# Mutating an antibody against an L,D-TPase catalytic domain-containing protein

The target is an L,D-TPase catalytic domain-containing protein from unclassified Gammaproteobacteria: MDEVADYGNYSDLPRQITSPGERIFIFSPRLLRWAAYDAQGYQVASGKANGGADFCEELGRPCHTPSGSFRIHAKKGADCISNTFPLPNGGALMPYCMFFQGGFAIHGSPFISNDNTSHGCIRVYTDAAQWLHRYFLQTGTKVIVLPY

The starting antibody Fv, numbered sequentially along its heavy (H:) and light (L:) chains, is: VH: QVQLTESGPGLVAPSQSLSITCTVSGFSLIFNEVHWVRQPPGKGLEWLVVINFDDKTEYNSALKSRLSISKDNSKSQVFLKMNSLQTDDTAMYYCARSLTLKYWGQGTTLTVSS VL: DIELTQSPATLSVTPGDSVSLSCRASQSIAGMLHWYQQKSHESPRLLIKYAIVLTSGIPSRFSGSGSGTDFTLSINSVETEDFGMYFCQQDYDEEYTFGGGTKLEIK

Predicted starting complex, target first:
Amino acid sequence: MDEVADYGNYSDLPRQITSPGERIFIFSPRLLRWAAYDAQGYQVASGKANGGADFCEELGRPCHTPSGSFRIHAKKGADCISNTFPLPNGGALMPYCMFFQGGFAIHGSPFISNDNTSHGCIRVYTDAAQWLHRYFLQTGTKVIVLPY
Amino acid sequence: QVQLTESGPGLVAPSQSLSITCTVSGFSLIFNEVHWVRQPPGKGLEWLVVINFDDKTEYNSALKSRLSISKDNSKSQVFLKMNSLQTDDTAMYYCARSLTLKYWGQGTTLTVSS
Amino acid sequence: DIELTQSPATLSVTPGDSVSLSCRASQSIAGMLHWYQQKSHESPRLLIKYAIVLTSGIPSRFSGSGSGTDFTLSINSVETEDFGMYFCQQDYDEEYTFGGGTKLEIK
């Protein structure tokens, strides 16, 4: 569970993509995987992830992670918390949060289910989030969220 | 299989320099960080330094003026250098991989003695 | 510099006892606290990461708790192979520090 879910060169996503000319992070909610690619298009790390659920009971609606192309616009450290969830006052832990679209972030979690169960954030294991935060995902780094 | 193996001189005189090597296998230094940690005989663990895949480093601030770290990705080796050795630098020296220090080498003993 | 203070320094127990080891940080480190076991003549072994997450291959009798400044490693029904040193370590900032250790020994 936790060894495969940390980070490293483990992938259901392609080992190589067409050279993007910049670092790119890709999340597939279908595969429940993230992968990091260098500017030449080679995968440098990957791991388990999940995203927003088909339906969020707390919201009474779907809460899929937005699909598309985004850029990291803010990062917070180990103390990052949600201002929104749990409703109404927030306070849910989001260690090493890296925001890519409004309040949607990539962040650490100690546990990741085998289904998309978040309120829209991309959850990765905390080891992976720490690595991404320190070394790979800077403000401006490209984030691709693939369709469900 | 992830493995780390430390090698060093064993015995060094005071005021000299330490140079020790961590040889890794089962993972790539292009993608991973490596740490150095030491343990004096009968004492606790002291973290020294980390080097990441893009050569970003962080040092123990108390030792920073005497430490340097480098690596050779093609040889799968990480090098620790420490200058101005004294007898209290006598310790077991470990390299370790992962931010949570999950994988450790067996360690190499350094004795600083005249 | 973030200091970690472990207590007690030594804990003498009989196999089958349940025990708790304390680690206190000089400032809040959120949940960025890890626990290691070190047996005589061995390298440290990661037990618990991020205060509460059991490392793969570690027996379920080990558990961790706490956040902020106060953290606890618990061993339910100590076995003979559990005797040795236990260290806490923080990576809240990029400069890691270890606690001084707790020796778990047979009574």
């Amino acid at each position: 569970m936790d060894e495969v879910a940390d980070y490293g060169n483990y992938s259901d996503l392609p080992r190589q993509i067409t050279s993007p000319g910049e670092r790119i992070f890709i999340f597939s909610p279908r595969l429940l995987r993230w992968a990091a690619y260098d500017a030449q298009g080679y995968q440098v790390a990957s791991g388990k992830a999940n995203g927003g659920a088909d339906f969020c009971e707390e919201l009474g609606r779907p809460c899929h992670t937005p699909s598309g192309s985004f850029r990291i616009h803010a990062k917070k450290g180990a103390d990052c918390i949600s201002n929104t969830f749990p409703l109404p006052n927030g306070g849910a832990l989001m260690p090493y949060c890296m925001f890519f679209q409004g309040g949607f972030a990539i962040h650490g979690s100690p546990f990741i289910s085998n289904d998309n169960t978040s309120h829209g954030c991309i959850r990765v294991y905390t080891d992976a989030a720490q690595w991404l935060h320190r070394y790979f995902l800077q403000t401006g780094t490209k984030v691709i969220v693939l369709p469900y | 299989q992830v493995q780390l193996t430390e090698s060093g001189p064993g015995l060094v005189a005071p005021s000299q320099s330490l140079s020790i090597t961590c040889t890794v296998s089962g993972f790539s230094l292009i993608f991973n960080e490596v740490h150095w940690v030491r343990q004096p005989p009968g004492k606790g663990l002291e973290w020294l330094v980390v080097i990441n895949f893009d050569d970003k480093t962080e040092y123990n601030s108390a030792l920073k003026s005497r430490l340097s770290i480098s690596k050779d990705n093609s040889k799968s080796q990480v090098f620790l250098k420490m200058n101005s050795l004294q007898t209290d630098d006598t310790a077991m020296y470990y390299c370790a991989r992962s931010l949570t220090l999950k994988y450790w080498g067996q360690g190499t003993t350094l004795t600083v003695s005249s | 510099d973030i200091e970690l203070t472990q207590s007690p320094a030594t804990l003498s127990v009989t196999p089958g006892d349940s025990v708790s080891l304390s680690c206190r940080a000089s400032q809040s480190i959120a949940g960025m606290l890890h626990w290691y076991q070190q047996k005589s003549h061995e390298s440290p072994r990661l037990l618990i990461k991020y205060a509460i997450v059991l490392t793969s291959g570690i027996p379920s009798r080990f558990s961790g708790s706490g956040s902020g400044t106060d953290f606890t490693l618990s061993i339910n029904s100590v076995e003979t192979e559990d005797f040795g040193m236990y260290f806490c370590q923080q990576d809240y900032d990029e400069e890691y520090t270890f606690g001084g250790g707790t020796k778990l020994e047979i009574k």

Every structure and binding outcome here is predicted by computation rather than measured.

## Step 1: L:Met32→Ile

The starting design has no reliably modelled position on the target, so we cannot say what L:Met32, in CDR-L1, touches. Does binding rise after L:Met32→Ile?

Yes, predicted binding rises sharply, and this becomes the working design. The complex now takes a definite shape, with L:Ile32 against the target's Ala78 and Tyr96. Isoleucine is stiffer than methionine and branches next to the backbone, a shape that may suit this patch.

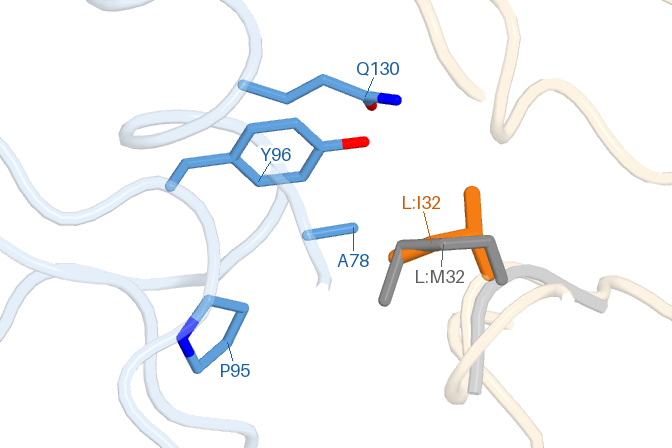
L:Met32→Ile is shown with the old side chain gray, the new one orange, and target Ala78, Pro95, Tyr96 and Gln130 blue. Here and below, any dashes link polar atoms that lie close in one sampled model; some don't hold up in repeat predictions, and the text doesn't count them.

## Step 2: L:Tyr50→Val

In CDR-L2, L:Tyr50 lies against target Thr126, Asp127 and Gln130, and hydrogen-bonds to Gln130. Should we expect valine to enhance affinity or reduce it?

The prediction is a large reduction, so tyrosine stays. The antibody can no longer be placed with confidence. Valine probably covers too little of this helix, and its side chain cannot hydrogen-bond.

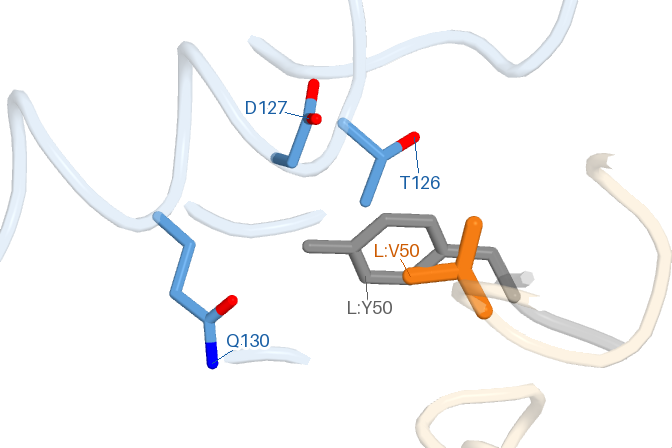
L:Tyr50→Val is shown beside target Thr126, Asp127 and Gln130.

## Step 3: L:Tyr92→Gln

L:Tyr92, in CDR-L3, rests on target Ala78 and hydrogen-bonds to Asp79. Does glutamine here affect binding?

It seems to: modelled binding weakens, and we keep tyrosine. Glutamine only grazes target Ala78 and Tyr96, and the bond to Asp79 is gone. A flexible amide apparently cannot replace a ring that provides both a broad surface and a well-placed hydroxyl.

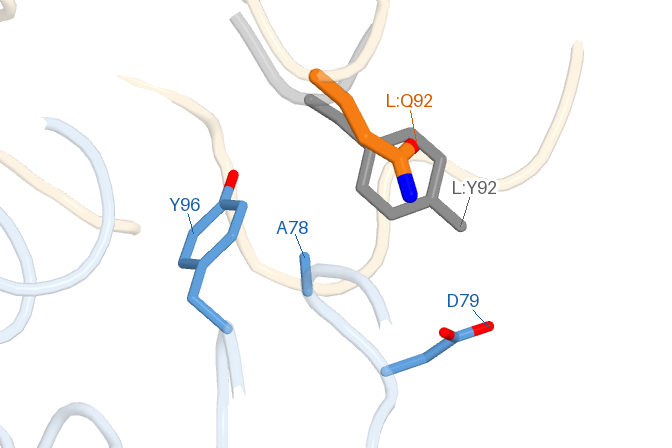
L:Tyr92→Gln appears with target Ala78, Asp79 and Tyr96.

## Step 4: H:Val50→Leu

H:Val50, in CDR-H2, just brushes target Tyr135. Is the longer leucine likely to strengthen binding?

No, it is predicted to weaken it, and valine remains. Leucine finds no lasting contact, and elsewhere H:Lys102 loses its salt bridge to target Glu3. The extra bulk may nudge neighbouring antibody residues instead of reaching the target.

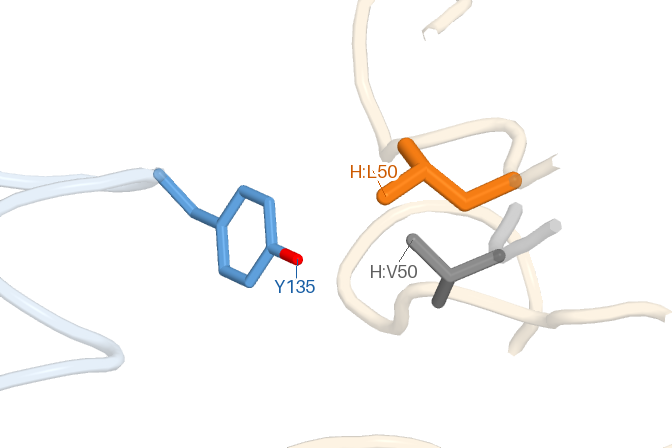
H:Val50→Leu is drawn with target Tyr135.

## Step 5: L:Asp91→Ser

L:Asp91, in CDR-L3, hydrogen-bonds to target Gln130 and holds Arg134 through a salt bridge and a backbone hydrogen bond. Does binding rise with serine?

No, predicted binding stays about level, and the working design is unchanged. Serine makes backbone hydrogen bonds to both residues but gives up the salt bridge. Also lost are the links from H:Lys102, L:Tyr92 and L:Tyr96 to target Glu3, Asp79 and Arg134, respectively, while L:Ser56 gains contact with target Met1. The contacts do not explain why these losses cost so little.

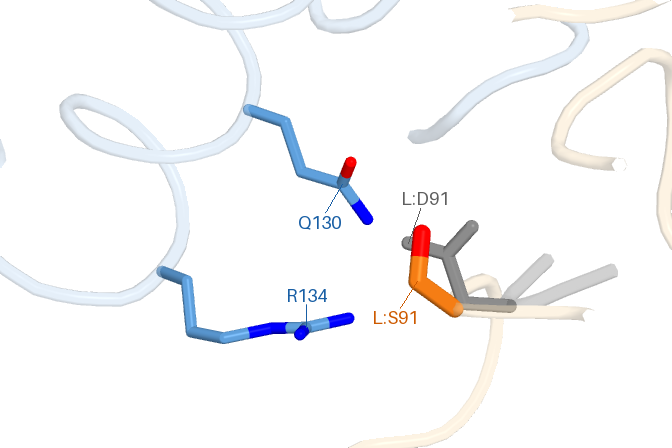
L:Asp91→Ser is shown with target Gln130 and Arg134.

## Step 6: L:Ile32→Leu

Return to L:Ile32, which sits against target Ala78 and Tyr96. Would its isomer, leucine, enhance affinity or reduce it?

Leucine is expected to reduce it greatly, so we keep isoleucine. No dependable complex emerges. Methionine, leucine and isoleucine are all hydrophobic and similar in size, which suggests that the position of the branch matters here.

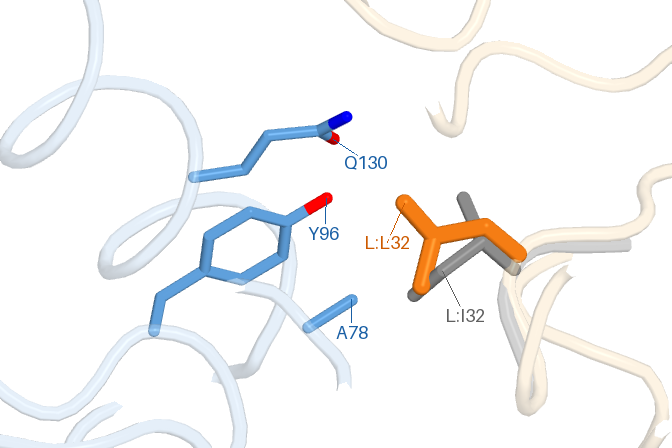
L:Ile32→Leu appears beside target Ala78, Tyr96 and Gln130.

## Step 7: L:Tyr50→Leu

L:Tyr50 still covers target Thr126, Asp127 and Gln130, with a hydrogen bond to the last. Does swapping it for leucine, which is larger than valine, affect binding?

It appears to: computed binding weakens drastically, and tyrosine stays. The antibody's placement again becomes uncertain. A little more hydrocarbon seems no substitute for a flat ring with a hydroxyl.

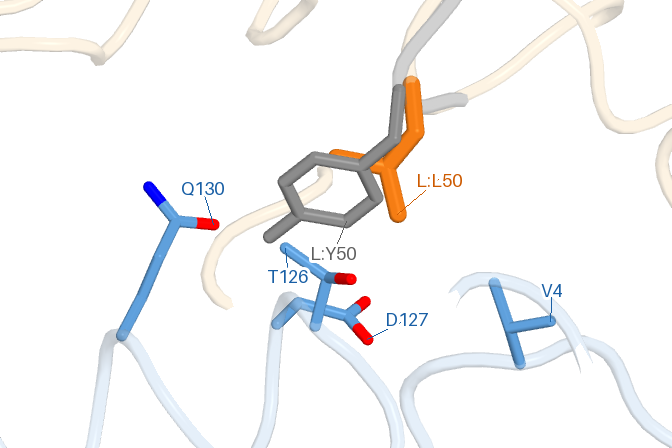
L:Tyr50→Leu is drawn with target Val4, Thr126, Asp127 and Gln130.

## Step 8: L:Ile52→Lys

L:Ile52, in CDR-L2, has no persistent contact with the target. Is a long, positively charged lysine likely to strengthen binding?

No, it is predicted to be roughly neutral, and it is not carried forward. Lysine finds no steady partner either, which probably explains why so large a change in chemistry matters so little.

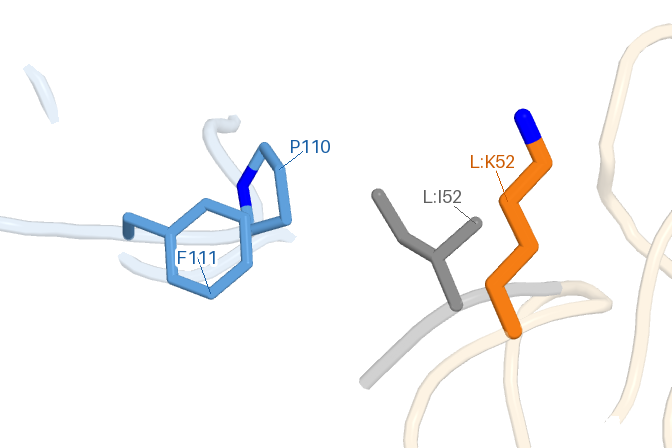
L:Ile52→Lys is shown with target Pro110 and Phe111.

## Step 9: L:Ala30→Leu

L:Ala30, in CDR-L1, nestles against target Ala78. Does binding rise when leucine offers more hydrophobic surface?

No, predicted binding falls steeply, and alanine stays. With no trustworthy complex to inspect, we can only infer that the two alanines already fit closely and leave no room for leucine.

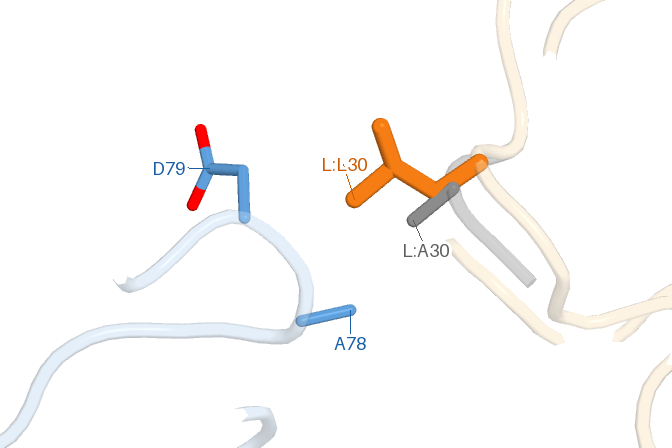
L:Ala30→Leu appears with target Ala78 and Asp79.

## Step 10: L:Tyr50→Arg

L:Tyr50 touches the target's acidic Asp127, along with Thr126 and its hydrogen-bond partner Gln130. Should a positively charged arginine enhance affinity or reduce it?

Expected affinity is much reduced, and we retain tyrosine. Once more, no convincing bound arrangement appears. Valine, leucine and arginine all fare badly, so the site probably depends on tyrosine's particular shape, though these mutations do not separate the ring's role from the hydroxyl's.

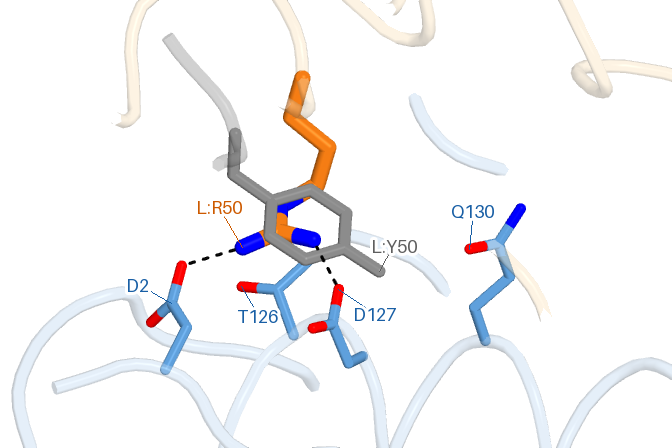
L:Tyr50→Arg is drawn with target Asp2, Thr126, Asp127 and Gln130.

## Step 11: H:Phe31→Ser

H:Phe31, in CDR-H1, leans on target Asn9 and Val44. Does shrinking it to serine affect binding?

It seems to: predicted binding improves, and H:Ser31 joins the working design. Serine keeps the Val44 contact and hydrogen-bonds to Asn9, although the salt bridge from H:Lys102 to target Glu3 drops out. A small hydroxyl may suit the polar asparagine better than a bulky hydrophobic ring does.

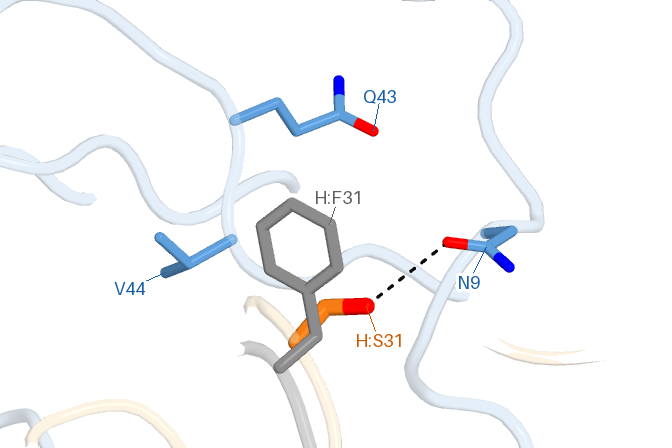
H:Phe31→Ser is shown beside target Asn9, Gln43 and Val44.

## Step 12: H:Thr100→Ser

H:Thr100, in CDR-H3, makes only glancing contact with target Asp127. Is serine likely to strengthen binding?

No, modelled binding is about the same, so threonine remains. Serine touches Asp127 just as lightly, suggesting that threonine's methyl group contributes little.

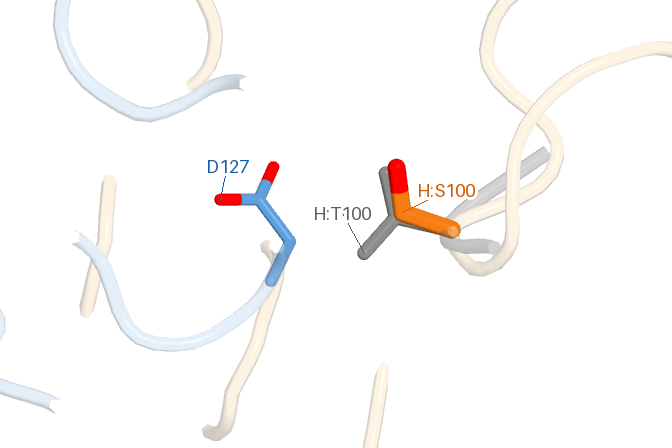
H:Thr100→Ser appears with target Asp127.

## Step 13: H:Asn52→Ser

H:Asn52, in CDR-H2, sits against target Tyr135. Does binding rise with serine in its place?

Yes, computed binding rises, and the working design takes up this mutation. Serine still meets Tyr135, while H:Glu33 now hydrogen-bonds to target Trp131 and also presses against Tyr135. The benefit may be indirect, with the smaller side chain making room for a neighbour.

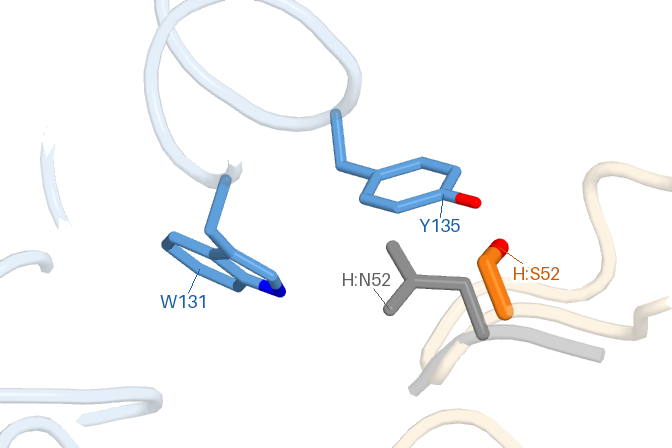
H:Asn52→Ser is drawn with target Trp131 and Tyr135.

## Step 14: H:Lys56→Arg

H:Lys56, also in CDR-H2, hydrogen-bonds to the backbone of target Arg134 and lies along Tyr135. Would arginine enhance affinity or reduce it?

It is expected to do neither, and lysine stays. Arginine makes the same contacts, so either long, positive hydrogen-bond donor seems to serve.

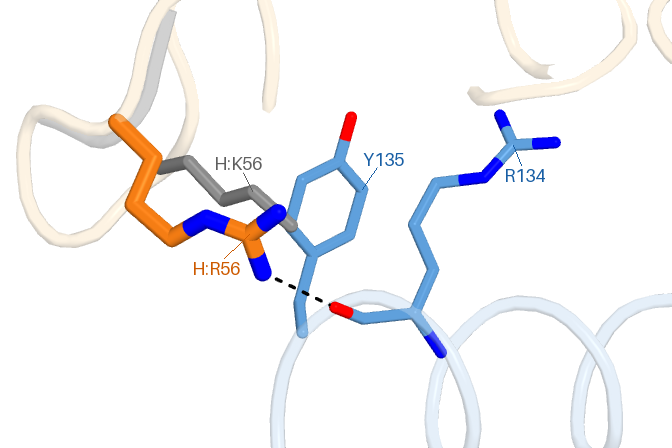
H:Lys56→Arg is shown with target Arg134 and Tyr135.

## Step 15: H:Asn32→His

H:Asn32, in CDR-H1, does not consistently reach the target. Does the larger histidine affect binding?

It doesn't appear to in the prediction, so we keep asparagine. Histidine skims target Tyr7, presumably too lightly to matter.

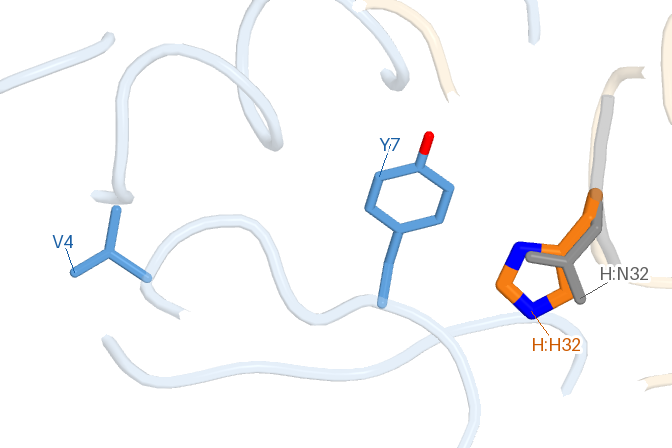
H:Asn32→His appears beside target Val4 and Tyr7.

## Step 16: H:Ser98→Asp

H:Ser98, in CDR-H3, has no regular partner on the target. Is a negatively charged aspartate likely to strengthen binding?

No, the predicted effect is about neutral, and serine remains. Aspartate just reaches target Tyr7 and forms no salt bridge with the target, so its charge probably goes unused.

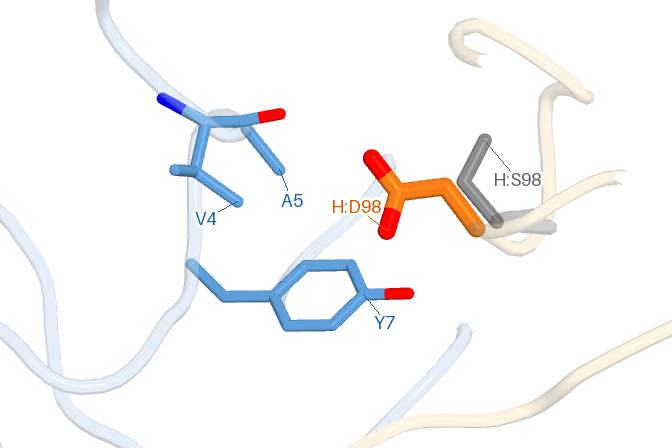
H:Ser98→Asp is drawn with target Val4, Ala5 and Tyr7.

## The final design

The best design carries L:Met32→Ile, H:Phe31→Ser and H:Asn52→Ser. It is predicted to bind far better than the start, and its interface is modelled with confidence.

Its sequence is: VH: QVQLTESGPGLVAPSQSLSITCTVSGFSLISNEVHWVRQPPGKGLEWLVVISFDDKTEYNSALKSRLSISKDNSKSQVFLKMNSLQTDDTAMYYCARSLTLKYWGQGTTLTVSS VL: DIELTQSPATLSVTPGDSVSLSCRASQSIAGILHWYQQKSHESPRLLIKYAIVLTSGIPSRFSGSGSGTDFTLSINSVETEDFGMYFCQQDYDEEYTFGGGTKLEIK

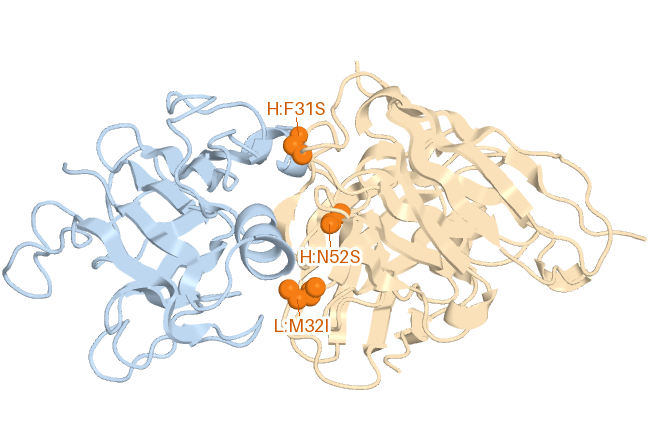
The whole final complex shows the target in pale blue, the antibody in pale orange, and the side chains that differ from the start as orange spheres.

## What does this target want from a binder?

On the light chain, the predictions favor precise shapes. Around target Ala78, Asp79 and Tyr96, these are the beta-branched L:Ile32, the small L:Ala30 and the aromatic L:Tyr92. Against target Thr126, Asp127 and Gln130, they strongly favor L:Tyr50.

The target's helical stretch from Gln130 to Tyr135 forms the core of the modelled interface. Hydrophobic H:Leu99 and H:Phe53 cover its Trp131 and Tyr135, while acidic L:Asp91 and L:Glu94 pair with its Arg134. Further salt bridges join H:Asp54 to target Arg23, L:Lys49 to target Asp127 and, again in the final model, H:Lys102 to target Glu3. Of these antibody residues only L:Asp91 is tested, and it tolerates serine, so a modelled salt bridge need not be essential.

On the heavy chain, the predictions favor small polar side chains at H:Ser31 and H:Ser52, beside target Val44 and Tyr135, although the hydrogen bond from H:Ser31 to target Asn9 does not persist in the final model. H:Lys56 can equally be arginine.

The predictions argue against adding bulk at L:Ala30 or H:Val50, moving the branch of L:Ile32, or giving up L:Tyr50 or L:Tyr92. They offer no gain from the mutations tried at positions that scarcely reach the target.